# Mutating a minibinder against a PemK/MazF family toxin

The target is a type II toxin-antitoxin system PemK/MazF family toxin from Microbacterium.

Target sequence: MTVPIRLGGLYWVPDSAVSLPPRTLKERTLHPKRPFLVISNDEVNTAEEWPIVLGFPLTTSHDFATSFCVKLERGVCPLPEECWVQVPLLQPLAKTKLVEYVGPLAANFVEEVKLKLVTYTDNLS

Starting binder: MSKEEFDEALERLKEQQQRAIDKYDEWLESGEKSEEVLRELKEEFRKFLKMVAEAEAEFRRSNS

Co-folded model of the target and the binder:
């Protein structure tokens, strides 16, 4: 049985499957997997013919948290530390890379992430 | 959309996303201060989003 994929779900993915800026890769550690937040809609998440999700990698390093990231305080999600959703790193990821379901991100934070994404793209002039 | 057509579209999506990521890295190198690099970064990101939207629209047409 494959892992159910849903909008707002957090998943463990192989660290090697995630595209990261070279500067942030300098802080890549011994961790072989990384949390990833799915933001693609459930119509495509559940469609067998569509083999990818759209989403964001998370980081626990405050050194890589920028004004375009969304902070998730300790206890907000089912992760052991505070972390940041890296909105500028929105990327496609093969559904097969979603190794393990971590849990849902609360709807208010999903909406905050969506708003940050809109704000990030609305500054084009 | 055939599997081969989708694989090609995914590769193009990843290439555009990598361009946006490279610009984001450049902006980080500027200490998050270069307005020129920020503008270029957002343009590459917008191109990526447009490509995603086009791919999703094609998928929906193929499955109607």
């Amino acid at each position: 049985m494959t892992v159910p994929i849903r909008l707002g779900g957090l998943y463990w993915v192989p660290d090697s499957a995630v595209s990261l800026p070279p500067r942030t890769l300098k802080e890549r550690t011994l961790h072989p997997k990384r949390p990833f937040l799915v933001i693609s809609n459930d119509e495509v998440n559940t469609a067998e013919e569509w083999p990818i999700v759209l989403g964001f990698p998370l980081t626990t390093s405050h050194d890589f948290a920028t004004s375009f990231c969304v902070k998730l305080e300790r206890g907000v999600c089912p992760l052991p530390e505070e972390c940041w959703v890296q909105v500028p790193l929105l990327q496609p990821l093969a559904k097969t890379k979603l190794v393990e379901y971590v849990g849902p991100l609360a709807a208010n934070f999903v909406e905050e992430v969506k708003l940050k994404l809109v704000t990030y793209t609305d500054n084009l002039s | 959309m055939s599997k081969e057509e989708f694989d090609e579209a995914l590769e193009r999506l990843k290439e555009q996303q990598q361009r946006a990521i490279d610009k984001y890295d450049e902006w980080l190198e500027s200490g998050e201060k270069s307005e020129e690099v920020l503008r270029e970064l957002k343009e590459e990101f917008r191109k990526f989003l447009k490509m995603v939207a086009e791919a999703e629209a094609e998928f929906r047409r193929s499955n109607s």

Every structure and every effect on binding here is computed, not measured.

Round 1. The mutation is Q17S, in the binder's first helix. Of the two designs, the predicted better binder is the variant. Q17 hydrogen bonds to the backbone of target L90 and lies against Q91 and P92, whereas serine keeps only Q91. Nearby, binder L13 reaches target P92 and binder Q18 bonds to the target's L20 backbone, so the shorter side chain may let the helix settle differently. The variant becomes the parent, the best design so far and the base for further mutations.

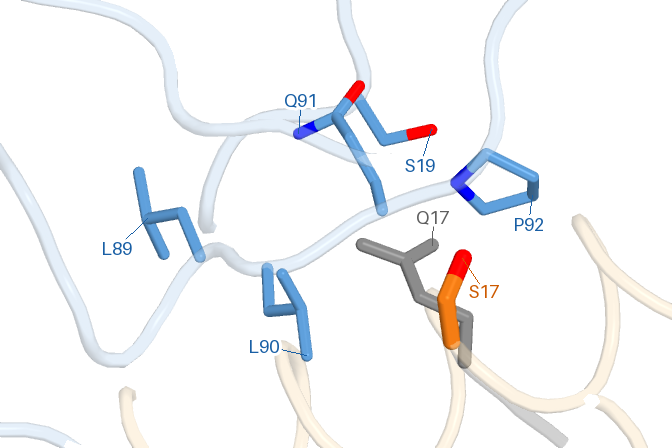
Q17S beside target L90, Q91 and P92, with the old side chain gray, the new one orange and target residues blue. Throughout, dashed lines are the polar contacts of just the one model drawn; the description keeps to bonds found in a majority of the models.

Round 2. The binder carrying K42R, in the second helix, is predicted to match the parent. Lysine hydrogen bonds to the backbone of the target's last residues, L124 and S125. Arginine bonds instead to N123 and the backbone of T119 and Y120. One set of polar contacts seems as good as the other, and K42 stays.

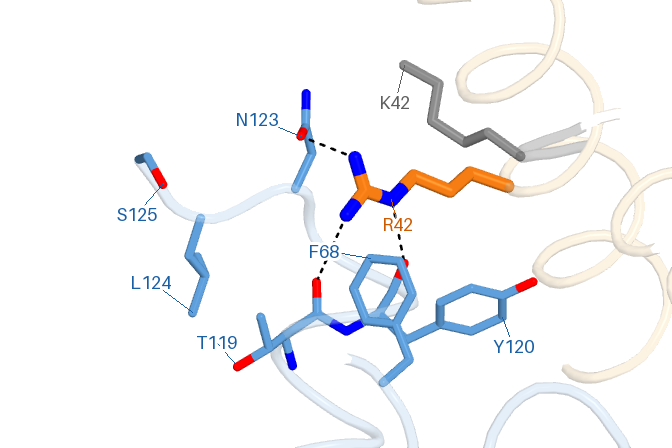
K42R with target T119, Y120, N123, L124 and S125.

Round 3. Together, S17V, K42Q and R60H make the modelled binding worse. V17 adds contact with target P92, while binder L13 loses it. Q42 trades the bonds to the target's end for one to the Y120 backbone. H60 still touches target E43 but, being mostly uncharged, lacks arginine's salt bridge. Any of these could contribute, and none is kept.

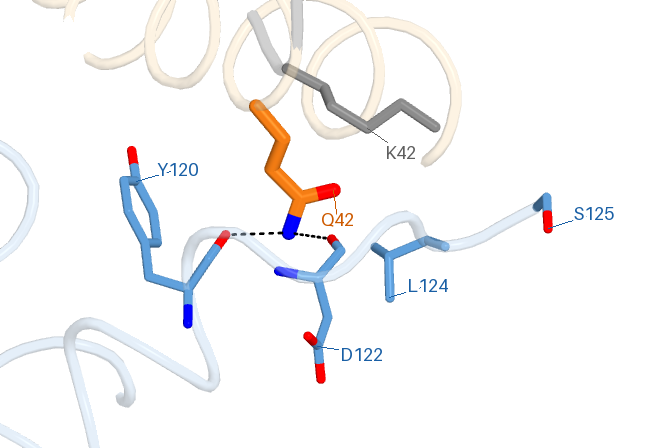
K42Q with target Y120, D122, L124 and S125.

Round 4. Relative to the parent, F6I with N63R is expected to bind better. Near the binder's N-terminus, I6 keeps target P51 but gives up I52. Near the C-terminus, N63 only grazes target E49, whereas R63 forms a salt bridge with E43. Binder E29 also regains a salt bridge to target R23. The added charge pairing is a plausible cause, though neither mutation is tested alone. Both are carried forward.

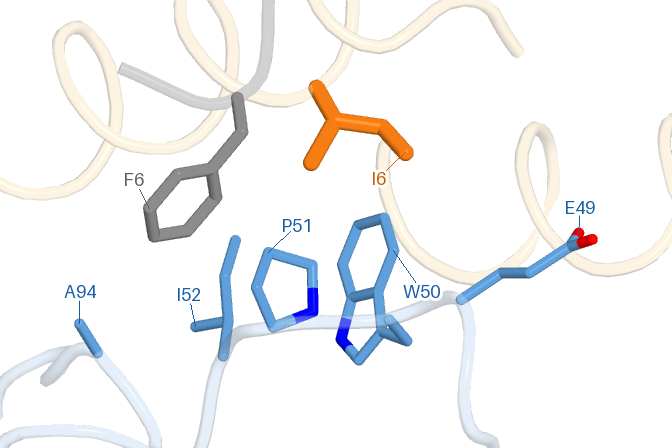
F6I with target W50, P51 and I52.

Round 5. Between the parent and a variant with S17L, Q18D and V37A, the predicted better binder is the parent. Leucine touches only target Q91, as serine does, and D18 loses glutamine's hydrogen bond to target S19. Position 37 has no stable target contact either way. Binder L10 and L13 both come off target P92, which suggests a less well seated first helix. The parent stays.

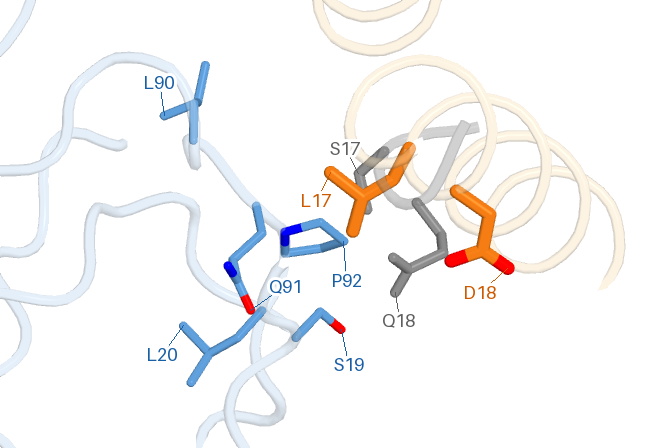
S17L and Q18D with target S19, L90, Q91 and P92.

Round 6. Carrying E29F, L49R and F59V, the binder is predicted to underperform the parent. F29 replaces the salt bridge to target R23 with packing on R23 and T24, and R49 gains a hydrogen bond to target T121. In the second helix, F59 spans target A47, E49 and W50, but the smaller valine reaches only W50. Binder L10 and L13 again leave target P92. The losses seem to outweigh the gains, and the set is dropped.

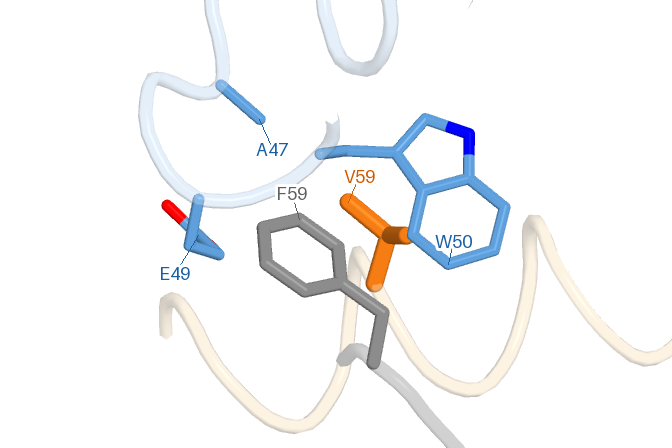
F59V with target A47, E49 and W50.

Round 7. F48V makes no appreciable difference to computed binding. F48, in the second helix, rests on target L54, L90, Q91 and P92, while valine just brushes L90. Binder R46 and L49 pick up target T121 and L90, respectively, and may compensate, but the contacts do not really explain why so much packing is dispensable. F48 stays.

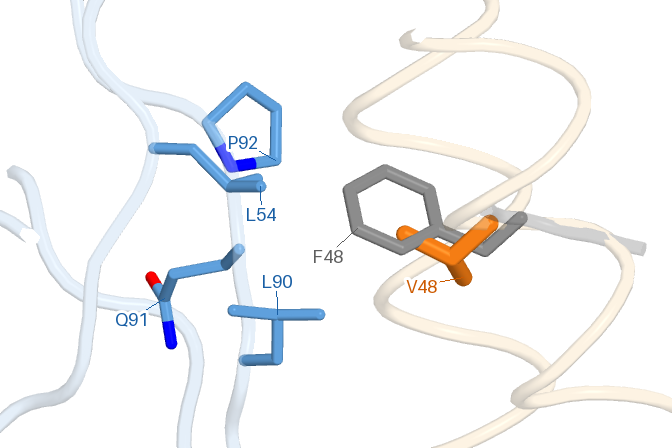
F48V with target L54, L90, Q91 and P92.

Round 8. Relative to the parent, the combination of M1F, S17G and L41I is expected to bind far worse. F1 loses a marginal contact with target W50, G17 loses target Q91, and I41 meets target Y120 as leucine does. These small changes do not account for so large a drop. Glycine in mid-helix may destabilize the binder, but its effect is not isolated. All are discarded.

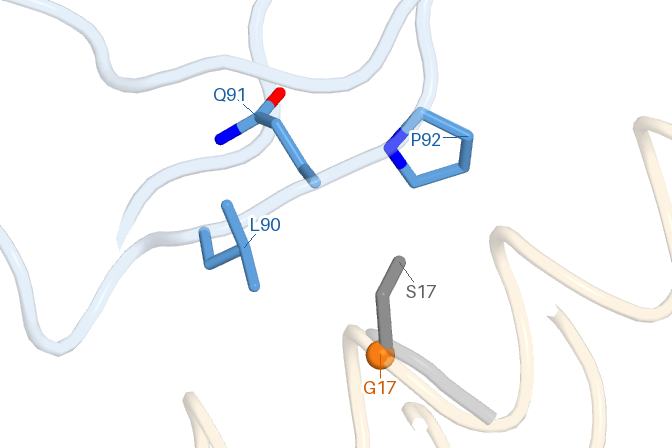
S17G with target L90, Q91 and P92.

Round 9. Comparing K42L with the parent, neither is the better predicted binder. In this parent, K42 lies along target Y120 and forms a salt bridge with D122. Leucine keeps Y120 and exchanges the charge pair for packing on L124. As in round 2, the target's tail appears to accommodate different side chains. K42 is retained.

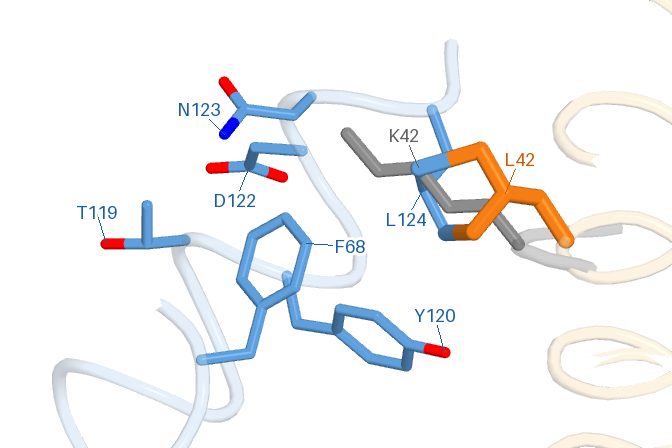
K42L with target Y120, D122 and L124.

Round 10. With L28F, late in the first helix, the binder is modelled as level with the parent. Leucine hardly reaches target T66, whereas the larger ring contacts both T66 and R23. Binder E29 loses its salt bridge to that same arginine, which may cancel the gain. L28 stays.

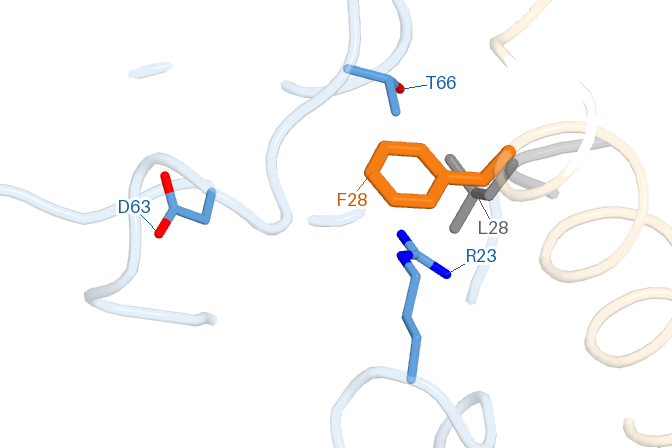
L28F with target R23, D63 and T66.

Round 11. F59W leaves predicted binding about the same. Tryptophan covers target A47, E49 and W50, just as phenylalanine does. The site seems to have room for a larger aromatic but offers it no new partner, and the parent is unchanged.

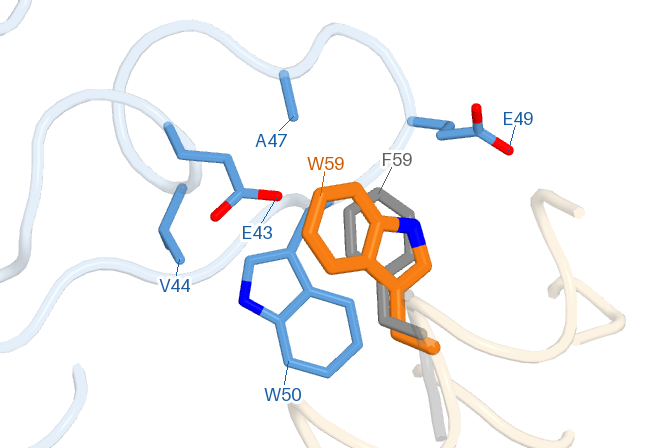
F59W with target A47, E49 and W50.

Round 12. Relative to the parent, L10F is expected to bind better. Leucine, early in the first helix, sits on target I52 and P92. Phenylalanine keeps both and extends to L93 and A94, while binder I6 gains target W50. The ring probably covers this nonpolar surface more fully. F10 joins the parent.

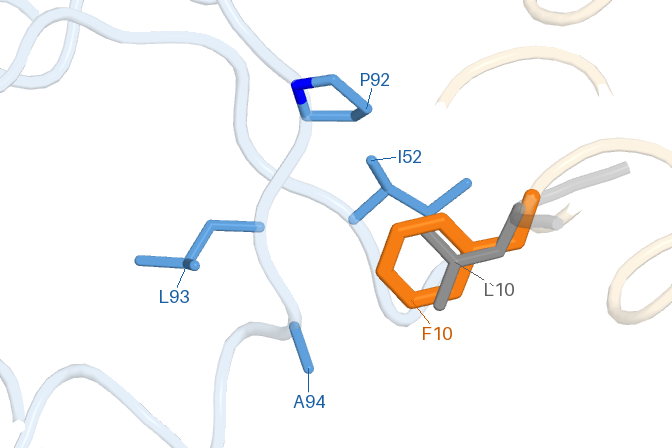
L10F with target I52, P92, L93 and A94.

Round 13. Of the parent and the S17V variant, the better modelled binder is the parent. Valine adds target P92 to the Q91 contact, but binder L13 loses P92 and binder Q18 loses its hydrogen bond to target S19. This time the mutation is isolated, and it suggests that a branched side chain here displaces its neighbors. S17 stays.

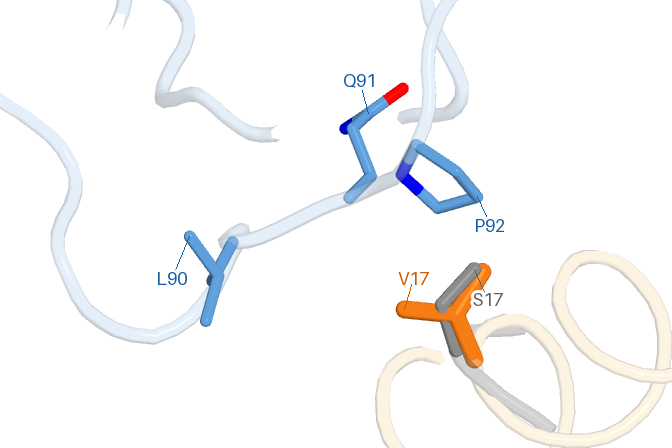
S17V with target L90, Q91 and P92.

Round 14. The binder carrying D22N is predicted to match the parent. Aspartate and asparagine both only skim target P22 from the first helix, so the charge apparently matters little. The mutation is not kept.

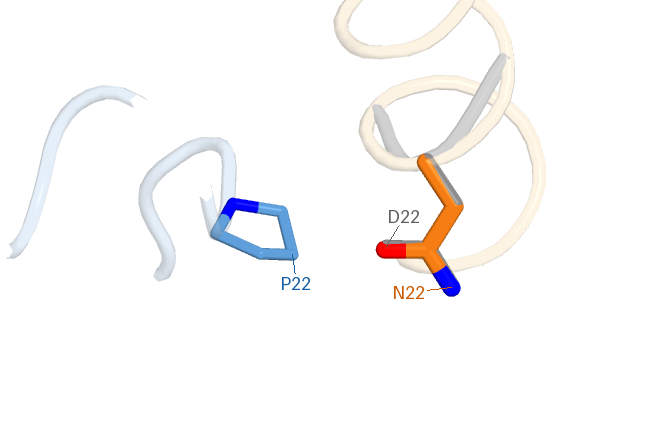
D22N with target P22.

Round 15. F59L makes the computed binding worse. Leucine holds target E49 and W50 but no longer reaches A47. Tryptophan kept that contact and valine lost it, so the site appears to need the breadth of an aromatic ring. F59 stays.

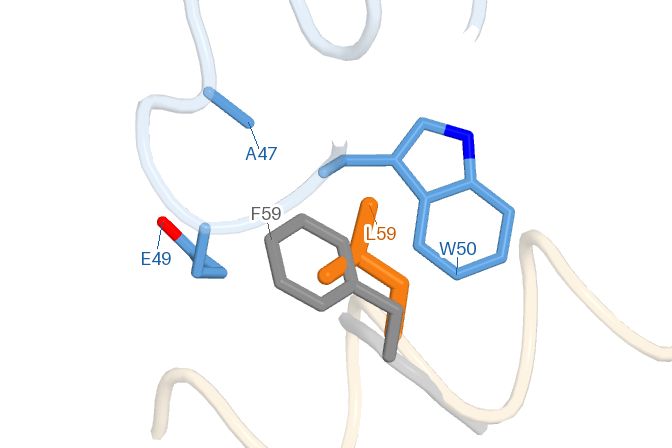
F59L with target A47, E49 and W50.

Round 16. Relative to the parent, K14Q, E32R and L41A together are expected to bind better. Q14 firms up a faint contact with target P92. In the loop between the helices, E32 merely rests against target T66, whereas R32 hydrogen bonds to the backbone of D63 and A65, a good use of arginine's long reach and donor groups. A41 largely lets go of target Y120, while binder K42 gains target F68. Credit cannot be divided, and all three enter the parent.

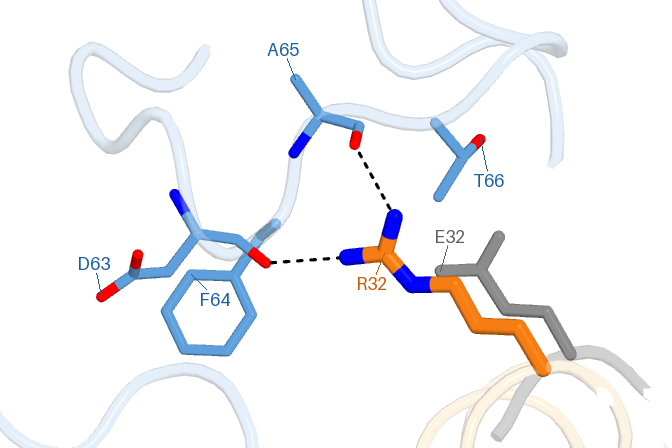
E32R with target D63, F64, A65 and T66.

Round 17. Between the parent and a variant with D25N, A41V and A55F, the predictions prefer the parent. Neutral N25 keeps target P21 and adds P22 but loses the salt bridge to R23. V41 is as marginal against target Y120 as alanine. F55, despite its size, makes less contact with target W50 than A55 does. The lost charge pair or an ill-fitting ring could be responsible, and the set is dropped.

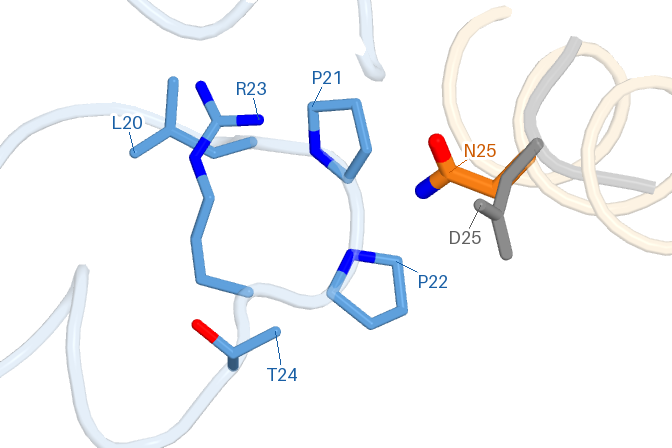
D25N with target P21, P22 and R23.

Round 18. Carrying L28Y, the binder is predicted to equal the parent. Tyrosine improves on leucine's slight contact by meeting target R23 and T66 and hydrogen bonding to the D63 backbone. However, binder R32 loses its bonds to target D63 and A65, so the two side chains may compete for this loop. L28 stays.

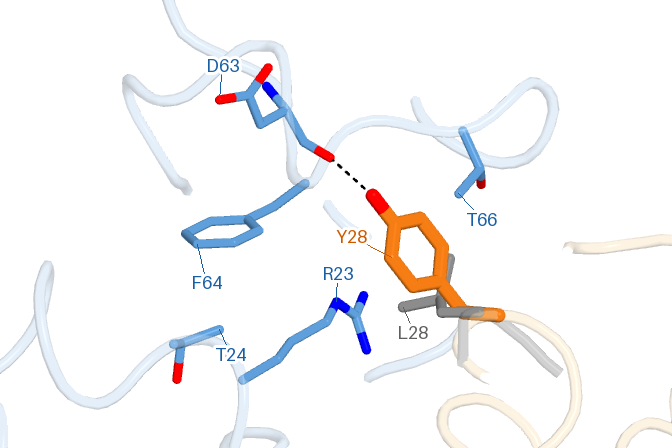
L28Y with target R23, D63 and T66.

Round 19. F10E with L28V leaves modelled binding about the same. E10 keeps only target I52, giving up P92, L93 and A94, and V28 stays at the fringe of target R23 and T66. Binder Y24 gains packing on T66, and binder L13 loses target P92. The contacts do not explain the tie, which cautions against treating F10 as essential. The parent is retained.

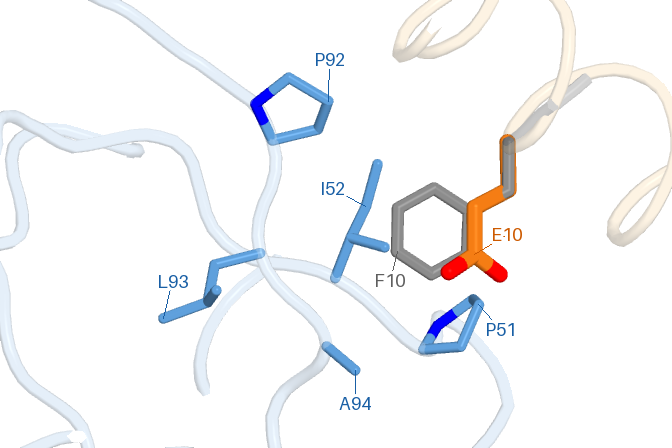
F10E with target I52, P92, L93 and A94.

The best design is the round 16 variant, carrying F6I, L10F, K14Q, Q17S, E32R, L41A and N63R. It is predicted to bind far better than the starting binder, with a confidently modelled interface.

Final binder: MSKEEIDEAFERLQEQSQRAIDKYDEWLESGRKSEEVLREAKEEFRKFLKMVAEAEAEFRRSRS

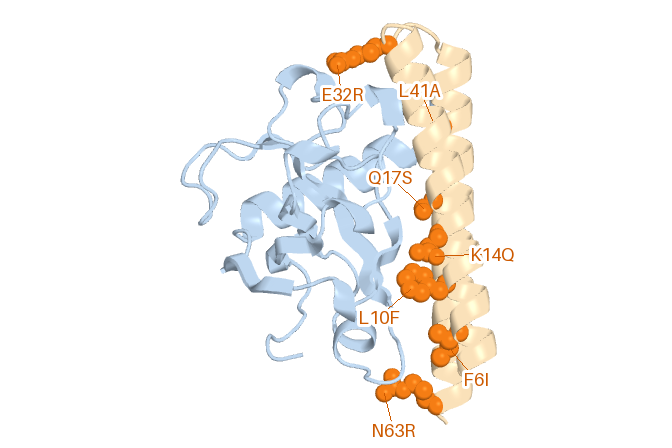
The final complex, with the target pale blue, the binder pale orange and side chains that differ from the start as orange spheres.

The predictions favor a binder that covers the target's stretch from P88 to A94 and the neighboring W50 to L54 with mostly nonpolar side chains. Binder I6, F10, L13, I21, Y24, F45, F48 and V52 supply this packing, with F45 also reaching target L117, Y120 and T121. Of these, only positions 6, 10 and 48 are varied. Phenylalanine is preferred to leucine at 10, although a variant with glutamate there holds level, and 48 tolerates valine. The clearest preferences are serine at binder position 17, facing target Q91, and an aromatic ring at 59, across target A47, E49 and W50.

Around this core, the favored design places binder D25 against target R23, binder R60 against target E43, and binder R32 on the backbone of target D63 and A65, though the evidence for each comes from combined mutations. Binder positions 22, 28 and 42 accept substitutions with little predicted change. The models disfavor glutamine or valine at 17 and leucine at 59. Less certainly, they argue against leucine or glycine at 17, valine at 59, bulk at 55, and removing the charges at 25 and 60.